Nanobody mutations at the surface of DNA polymerase III subunit chi

The binder covers a mostly helical patch on the chi subunit of DNA polymerase III from Gammaproteobacteria. Leucine and methionine side chains lie there beside lysines and glutamates, with a charged loop along the edge. All structures and binding effects here are model predictions, and experiments might show something different.

Target sequence: MAEISFYVLPTAKESARLGLVLKLVEKAYEAREPAYLLFDDKEFMNDADRAIWGMRDDAFIPHTVLTSADDIDALDLIYLSAEEFAVPNRSLLINLSRTFPTRHTEFQRIFEIITKNPDSIQISRNRYREYRDLGYEIKTHIL

Starting nanobody: QVQLVESGGGLVQPGRSLRLSCAASGYTVSEFYMAWYRQAPGKQRELVASISFLGYTNYADSVKGRFTISRDNGKNTVYLQMNSLKPEDTAVYYCNVLYSDYWGQGTQVTVSS

Computed backbone of the complex, before any changes:
């Protein structure tokens, strides 16, 4: 069973999720952990894509934005997508969508990023219950 | 409670140096991306420098080679070393947790003869 981690930000500002995304992507890349970032907002995904490309002055963290299953290369470490593609050899899912990930069984670790926004809190409570009812081990990180 | 306090600003002549400090409390500077922004009168606030979770840095083109961002995790403090200051560097400088609403109050830097 995957391990579930809820990361709770101390702000209601949804754009603050981007700072944590950059941290988690940097950690995953340095650890060579294959990661899938799942979005439901294409503008936020584009913001994350640009921020990841710009986080290092003379270097970059390679990543691919998936628009179809044909874009998949099993050697890429970091994928961003607004859809739930089946991707081999993924270890980490970072869920930046408002929906429960239907492919949750395909990952070893799942991160949920929560803000103090009331809608985010409500979604997180429902999602916590969904994971728990499925028998997942859940950790919460208050930032 | 997150609090960021800038210090080290002042009035200096062109070509001189200043070092700005940002002391953080309620936030661990090594756990997040930290940034310096500046705002000159009548202009939009602009990113000057940032330092990543692992210590990688990014700089605005106008300050590359002159400014250096760093941090001291033991003091929970972020620094901006500003060398070869120009009148164009005159602004209020702000410390920020990148992509957050946590800002310091700012410190004035004035570069003039």
């Amino acid at each position: 069973m995957a391990e579930i981690s809820f990361y709770v930000l101390p702000t209601a500002k949804e754009s603050a999720r981007l700072g944590l995304v950059l941290k988690l992507v940097e950690k995953a890349y340095e650890a060579r952990e294959p990661a899938y970032l799942l979005f439901d907002d294409k503008e936020f995904m584009n913001d994350a894509d640009r921020a990841i490309w710009g986080m290092r002055d003379d270097a970059f963290i390679p990543h691919t934005v998936l628009t179809s299953a044909d874009d998949i290369d099993a050697l890429d470490l970091i994928y961003l997508s607004a859809e739930e593609f089946a991707v081999p050899n993924r270890s980490l899912l970072i869920n930046l969508s408002r929906t429960f990930p239907t492919r949750h069984t395909e990952f070893q670790r799942i991160f949920e990023i929560i803000t103090k926004n009331p809608d985010s809190i409500q979604i997180s409570r429902n999602r916590y219950r969904e994971y728990r009812d499925l028998g997942y081990e859940i950790k919460t990180h208050i930032l | 409670q997150v609090q960021l306090v800038e210090s080290g600003g002042g009035l200096v002549q062109p070509g001189r140096s200043l070092r700005l400090s940002c002391a953080a409390s309620g936030y661990t500077v090594s756990e997040f991306y930290m940034a310096w922004y500046r705002q000159a009168p009548g202009k939009q606030r602009e990113l000057v420098a940032s330092i990543s979770f692992l210590g990688y840095t990014n700089y605005a083109d106008s300050v590359k080679g002159r400014f250096t961002i760093s941090r001291d995790n033991g003091k929970n403090t972020v620094y901006l070393q500003m060398n070869s200051l120009k009148p164009e560097d005159t602004a209020v400088y702000y410390c920020n947790v990148l992509y957050s609403d946590y800002w310091g109050q700012g410190t004035q830097v004035t570069v003039s003869s």

Residues are numbered sequentially along each chain, without an antibody numbering scheme. Mutations are always in the binder, mostly in its binding loops, CDR1 to CDR3. Each candidate is built on and compared with the current lead, initially the starting nanobody.

Candidate 1. Threonine goes in place of Ser52 and leucine in place of Tyr59, both in CDR2. The serine hydrogen-bonds to target Glu26, and the tyrosine's backbone to target Asp57. With these mutations included, the binder is predicted to outbind the current lead, and it takes over. Both bonds survive, and Thr52 also rests against target Glu26 and Met55, so its extra methyl group may improve the fit. Elsewhere, binder Asp101 gains a salt bridge to target Lys13, while binder Tyr102 loses its hydrogen bond to the backbone of target Pro10.

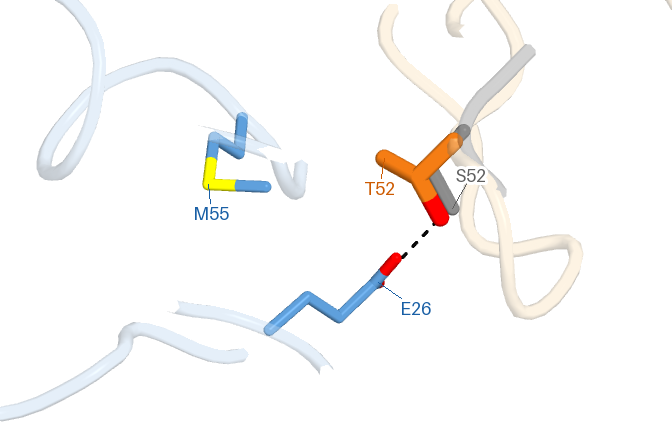
Threonine in place of Ser52 beside target Glu26 and Met55, with the old side chain gray, the new one orange and target residues blue. These views use one predicted model apiece and draw its polar contacts as dashes; only those that persist from model to model count as bonds in the text.

Candidate 2. This has methionine in place of Phe32, phenylalanine in place of Asn58 and lysine in place of Leu98. Phe32 has no stable contact, Leu98 only grazes target Gly19, and Asn58 hydrogen-bonds to target Asp57 and the Gly54 backbone. The set yields a tighter predicted binder, which becomes the current lead. Phe58 gives up those bonds but still lies against Asp57, while Met32 and Lys98 make no lasting contact. Binder Phe53 trades target Lys27 for Leu22 and Met55, so better nonpolar burial may outweigh the lost bonds.

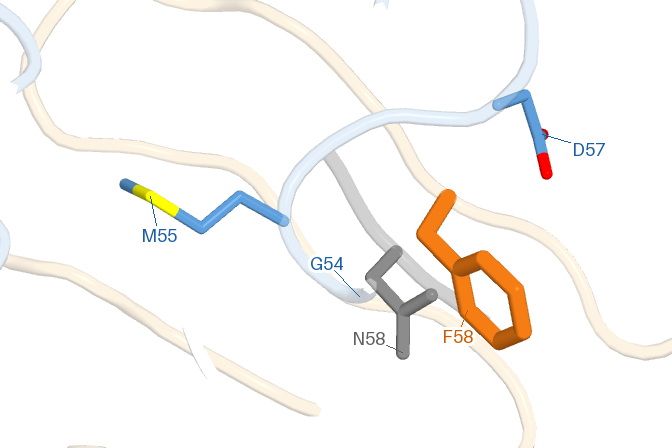
Phenylalanine in place of Asn58 near target Gly54, Met55 and Asp57.

Candidate 3. Threonine goes in place of Tyr33, which covers target Leu22 and Met55, and tryptophan in place of Thr52, which touches target Glu26 and Met55. The pair likely makes the binder far looser than the current lead. No reliable bound arrangement emerges. Threonine may be too short to cover the hydrophobic patch, and tryptophan too bulky for a site that accepts serine and threonine.

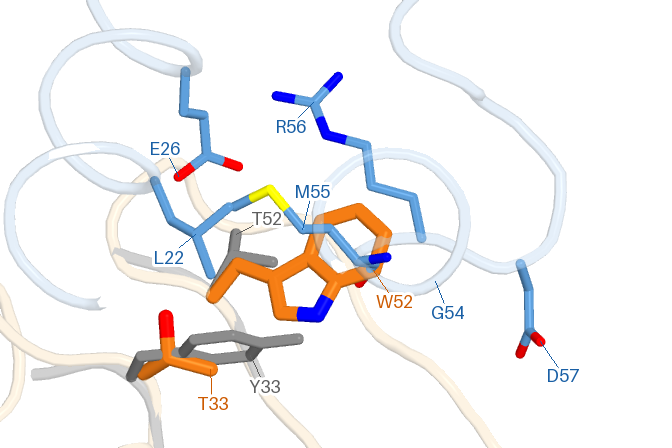
Tryptophan in place of Thr52 and threonine in place of Tyr33 near target Leu22, Glu26 and Met55.

Candidate 4. Consider glutamate in place of Phe53, isoleucine in place of Phe58 and methionine in place of Tyr99. These rings touch, respectively, target Leu22, Lys23 and Met55; Asp57; and Leu18, Gly19 and Leu22. The combination badly hurts predicted binding and leaves the binder's position uncertain. Losing so much aromatic surface is a plausible cause, as is placing a charge against nonpolar side chains.

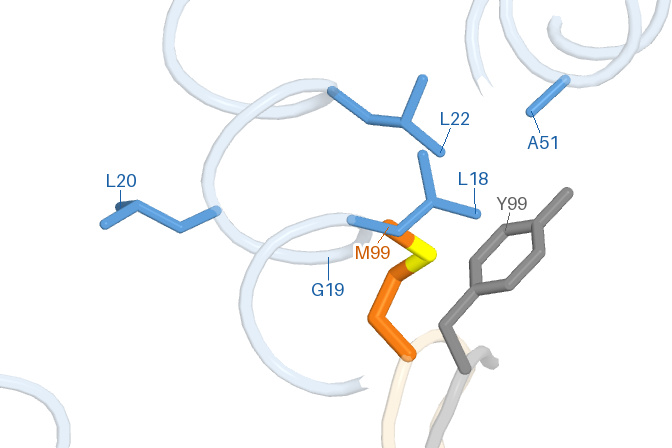
Methionine in place of Tyr99 near target Leu18, Gly19 and Leu22.

Candidate 5. Tyrosine goes in place of Phe53 and isoleucine in place of Leu54. Both old residues bond to target Glu26 through their backbones, and Leu54 also leans on Glu26 and Glu30. In predicted binding, this variant is severely impaired, with no dependable docking. The mutations look conservative, but an added hydroxyl or a branch next to the backbone could disturb a closely fitted turn.

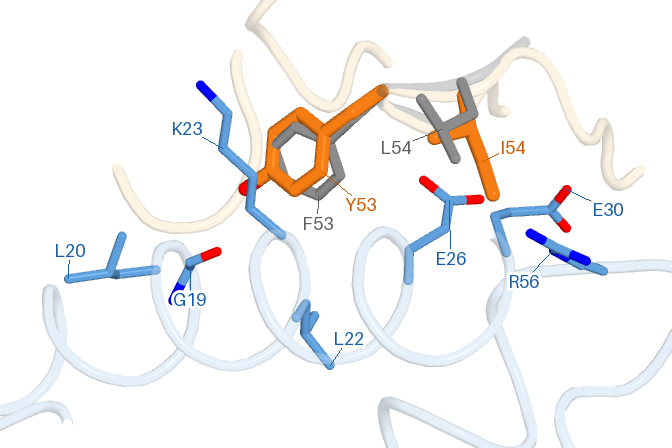
Tyrosine in place of Phe53 and isoleucine in place of Leu54 near target Leu22, Lys23, Glu26 and Glu30.

Candidate 6. Phenylalanine goes in place of Tyr33, over target Leu22 and Met55, and tyrosine in place of Leu59, whose backbone bonds to target Asp57. With both present, the binder is expected to fall far short of the current lead, and it cannot be placed reliably. The starting nanobody accommodates Tyr59, which casts suspicion on the missing Tyr33 hydroxyl, although the contacts reveal no role for it.

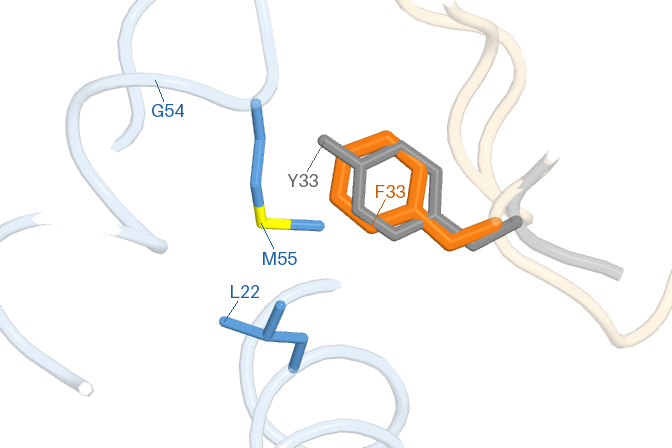
Phenylalanine in place of Tyr33 near target Leu22, Gly54 and Met55.

Candidate 7. Serine goes in place of Thr28 and leucine in place of Met34, CDR1 residues with no persistent target contact. Together they give a tighter binder in the model, and this becomes the current lead. Neither new side chain engages the target, but binder Glu31 recovers the salt bridge to target Lys23 seen in the starting design. The mutations may act indirectly, by adjusting how the loop sits.

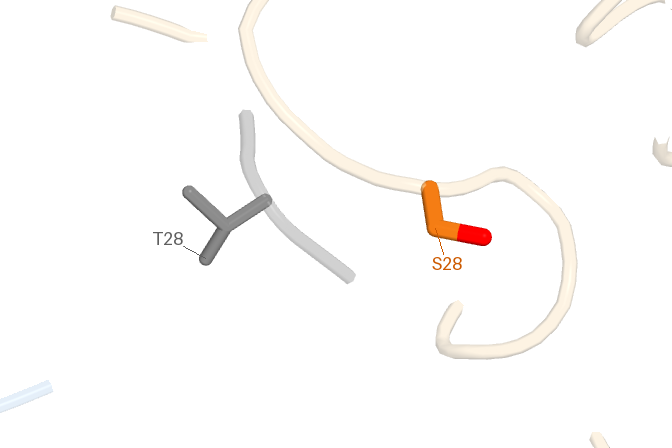
Serine in place of Thr28, with no target residue close enough to draw.

Candidate 8. Aspartate goes in place of Ser50, which just brushes target Met55, and leucine in place of Phe58, which rests on target Asp57. These likely make the binder much looser, and its placement is unresolved. A carboxylate may be costly to bury beside Met55, and leucine lacks the ring's flat face.

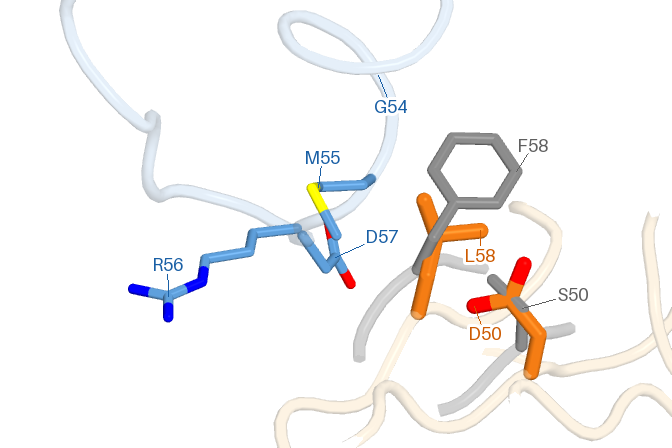
Leucine in place of Phe58 and aspartate in place of Ser50 near target Met55 and Asp57.

Candidate 9. Now take glutamate in place of Tyr27, which skims target Lys23, and alanine in place of Leu54, which lies on target Glu26 and Glu30. Predicted binding suffers greatly, and no convincing complex forms. Alanine probably leaves those glutamates' carbon stems uncovered, while losing the tyrosine could unsettle CDR1.

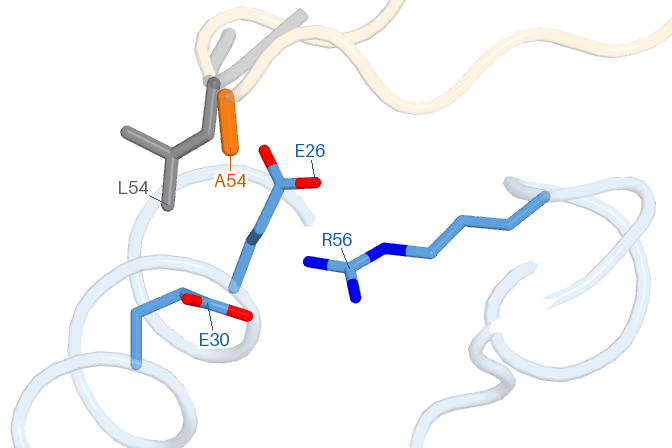
Alanine in place of Leu54 near target Glu26, Glu30 and Arg56.

Candidate 10. Proline goes in place of Ser50, isoleucine in place of Phe53 and proline in place of Tyr56. Ser50 borders target Met55, Phe53 covers target Leu22, Lys23 and Met55, and Tyr56 lies on target Arg56 and Ala59. Computed binding is heavily impaired, without a trustworthy orientation. Prolines restrict the backbone and remove its amide hydrogens, so they may distort CDR2 just as it loses its rings.

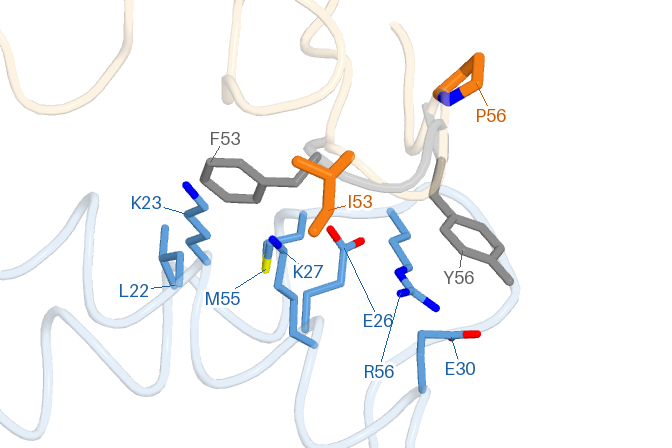
Isoleucine in place of Phe53 and proline in place of Tyr56 near target Leu22, Lys23, Met55 and Arg56.

Candidate 11. Lysine goes in place of Leu54, against target Glu26 and Glu30, and arginine in place of Thr57, which pairs backbone to backbone with target Asp57. So equipped, the binder is predicted to trail the current lead by a wide margin, with no clear binding mode. Positive charges look suited to these acidic neighbors, but shape and backbone geometry may matter more here.

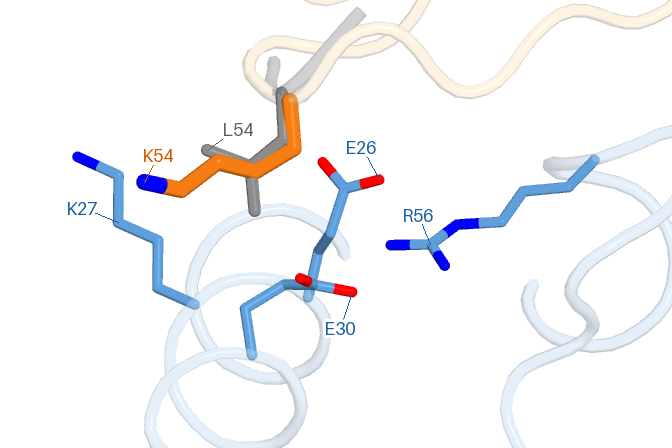
Lysine in place of Leu54 near target Glu26, Lys27, Glu30 and Arg56.

Candidate 12. Serine goes in place of Thr57, the backbone partner of target Asp57, and asparagine in place of Tyr99, which spans target Leu18, Gly19, Leu22 and Ala51. The result is a far looser predicted binder whose docking is uncertain. A short polar amide is probably a poor cover for that nonpolar surface, though the serine may contribute too.

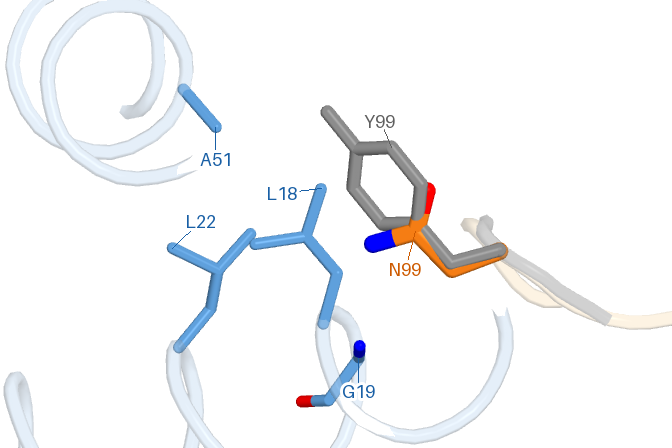
Asparagine in place of Tyr99 near target Leu18, Gly19, Leu22 and Ala51.

Candidate 13. The same positions receive tyrosine in place of Thr57, beside target Asp57, and methionine in place of Tyr99, over the target's leucines. This likely loosens binding a great deal. The binder shifts, with Met99 moving to target Ala51, Gly54 and Met55 and Tyr57 making no consistent contact. Binder Tyr33 leaves target Leu22 to hydrogen-bond with Asp57 and the Met55 backbone, and binder Leu59 loses its bond to Asp57. The new contacts apparently cannot replace the original anchors.

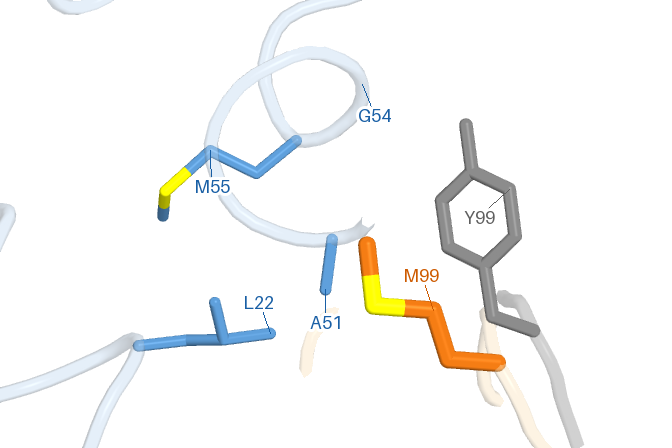
Methionine in place of Tyr99 near target Leu22, Ala51, Gly54 and Met55.

Candidate 14. Next comes arginine in place of both Tyr56, which touches target Arg56 and Ala59, and Phe58, which touches target Asp57. Modelled binding drops sharply. The binder's Arg56 forms a salt bridge to target Glu30 but sits against the target's own Arg56, while binder Arg58 hydrogen-bonds to the target Gly54 backbone. Repulsion between like charges and the loss of the rings may outweigh these gains.

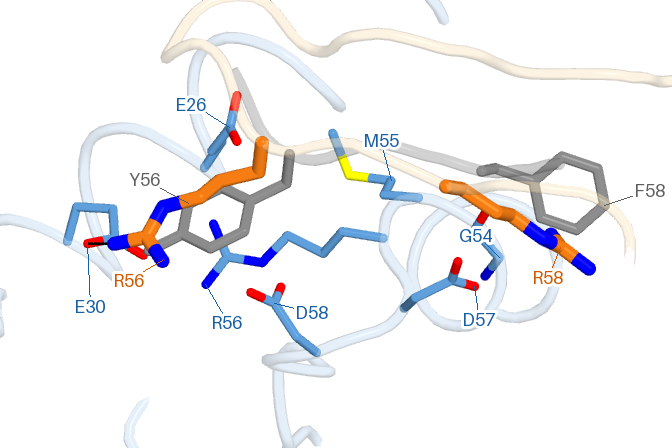
Arginine in place of Tyr56 and Phe58 near target Glu30, Gly54, Arg56 and Asp57.

Candidate 15. This has serine in place of Thr52, histidine in place of Leu54 and tryptophan in place of Phe58. The old residues contact, respectively, target Glu26 and Met55, Glu26 and Glu30, and Asp57. Predicted binding is much poorer, with no well-defined complex. Serine is accommodated in the starting design, so the polar histidine or bulky tryptophan seems the likelier cause.

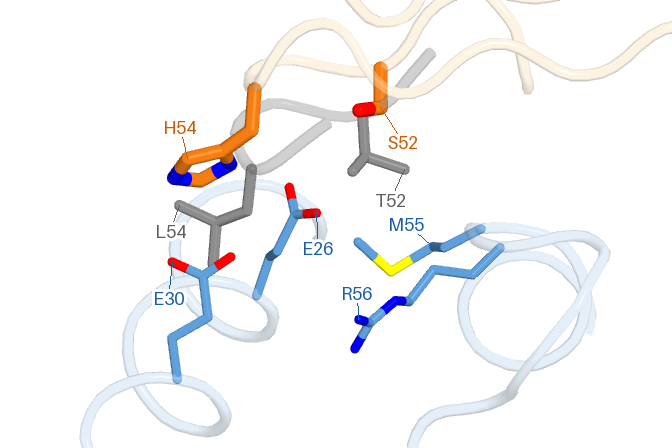
Histidine in place of Leu54 and serine in place of Thr52 near target Glu26, Glu30 and Met55.

Candidate 16. Leucine goes in place of Tyr56, isoleucine in place of Phe58 and serine in place of Asp101. The rings lie along the target loop at Arg56, Asp57 and Ala59, and Asp101 pairs with target Lys13. With these included, the binder is expected to underperform the current lead badly, and its location is unclear. Serine cannot form the salt bridge, and branched side chains may fit the loop less well than rings.

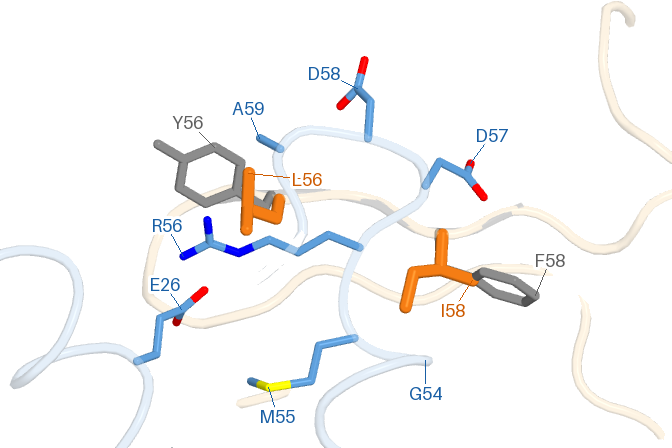
Leucine in place of Tyr56 and isoleucine in place of Phe58 near target Arg56, Asp57 and Ala59.

Candidate 17. Tyrosine goes in place of Glu31, the salt-bridge partner of target Lys23, and valine in place of Tyr33, over target Leu22 and Met55. The pair yields a much looser computed binder with no credible docking. Losing both a charge pair and hydrophobic cover could explain this.

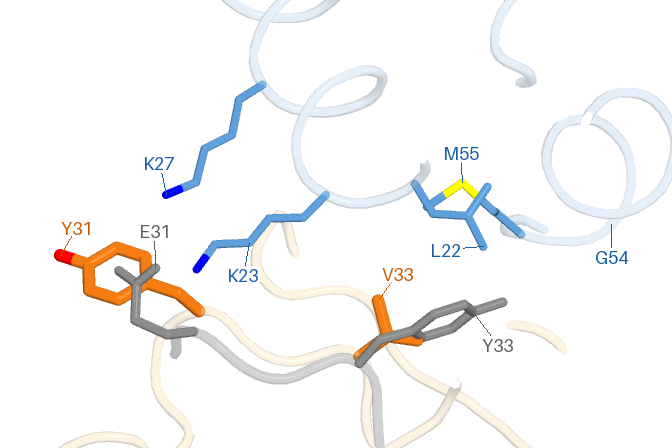
Tyrosine in place of Glu31 and valine in place of Tyr33 near target Leu22, Lys23 and Met55.

The best design overall is candidate 7, which also carries the mutations of candidates 1 and 2. It is predicted to bind far better than the starting nanobody, with moderate confidence in the modelled interface.

Final nanobody: QVQLVESGGGLVQPGRSLRLSCAASGYSVSEMYLAWYRQAPGKQRELVASITFLGYTFLADSVKGRFTISRDNGKNTVYLQMNSLKPEDTAVYYCNVKYSDYWGQGTQVTVSS

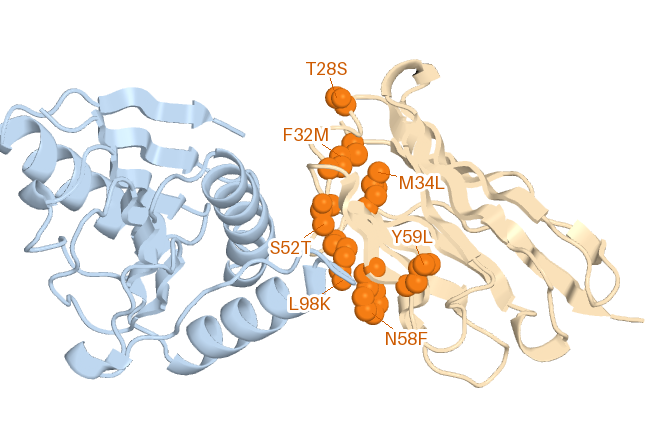
The final complex, with the target pale blue, the binder pale orange and side chains that differ from the start as orange spheres.

Because mutations always arrive in groups, the preferences at single positions are inferences. The predictions favor aromatic cover for the target's hydrophobic patch, with binder Tyr33 and Phe53 on Leu22 and Met55, and binder Tyr99 on Leu18, Gly19, Leu22 and Ala51. Around target Glu26, they favor a small hydroxyl side chain at binder position 52, leucine at 54, and intact backbone bonds from 53 and 54. Along the target loop, they favor the rings of binder Tyr56 and Phe58, with backbone bonds from binder Thr57 and Leu59 to target Asp57. Salt bridges complete the rim, joining binder Glu31, Asp101 and framework Lys64 to target Lys23, Lys13 and Asp57, respectively.

The predictions argue against shrinking those rings, crowding position 52, or putting prolines or new charges into CDR2, even opposite a complementary charge. Modest changes to supporting residues, with the aromatic cover and backbone bonds left intact, look the most promising.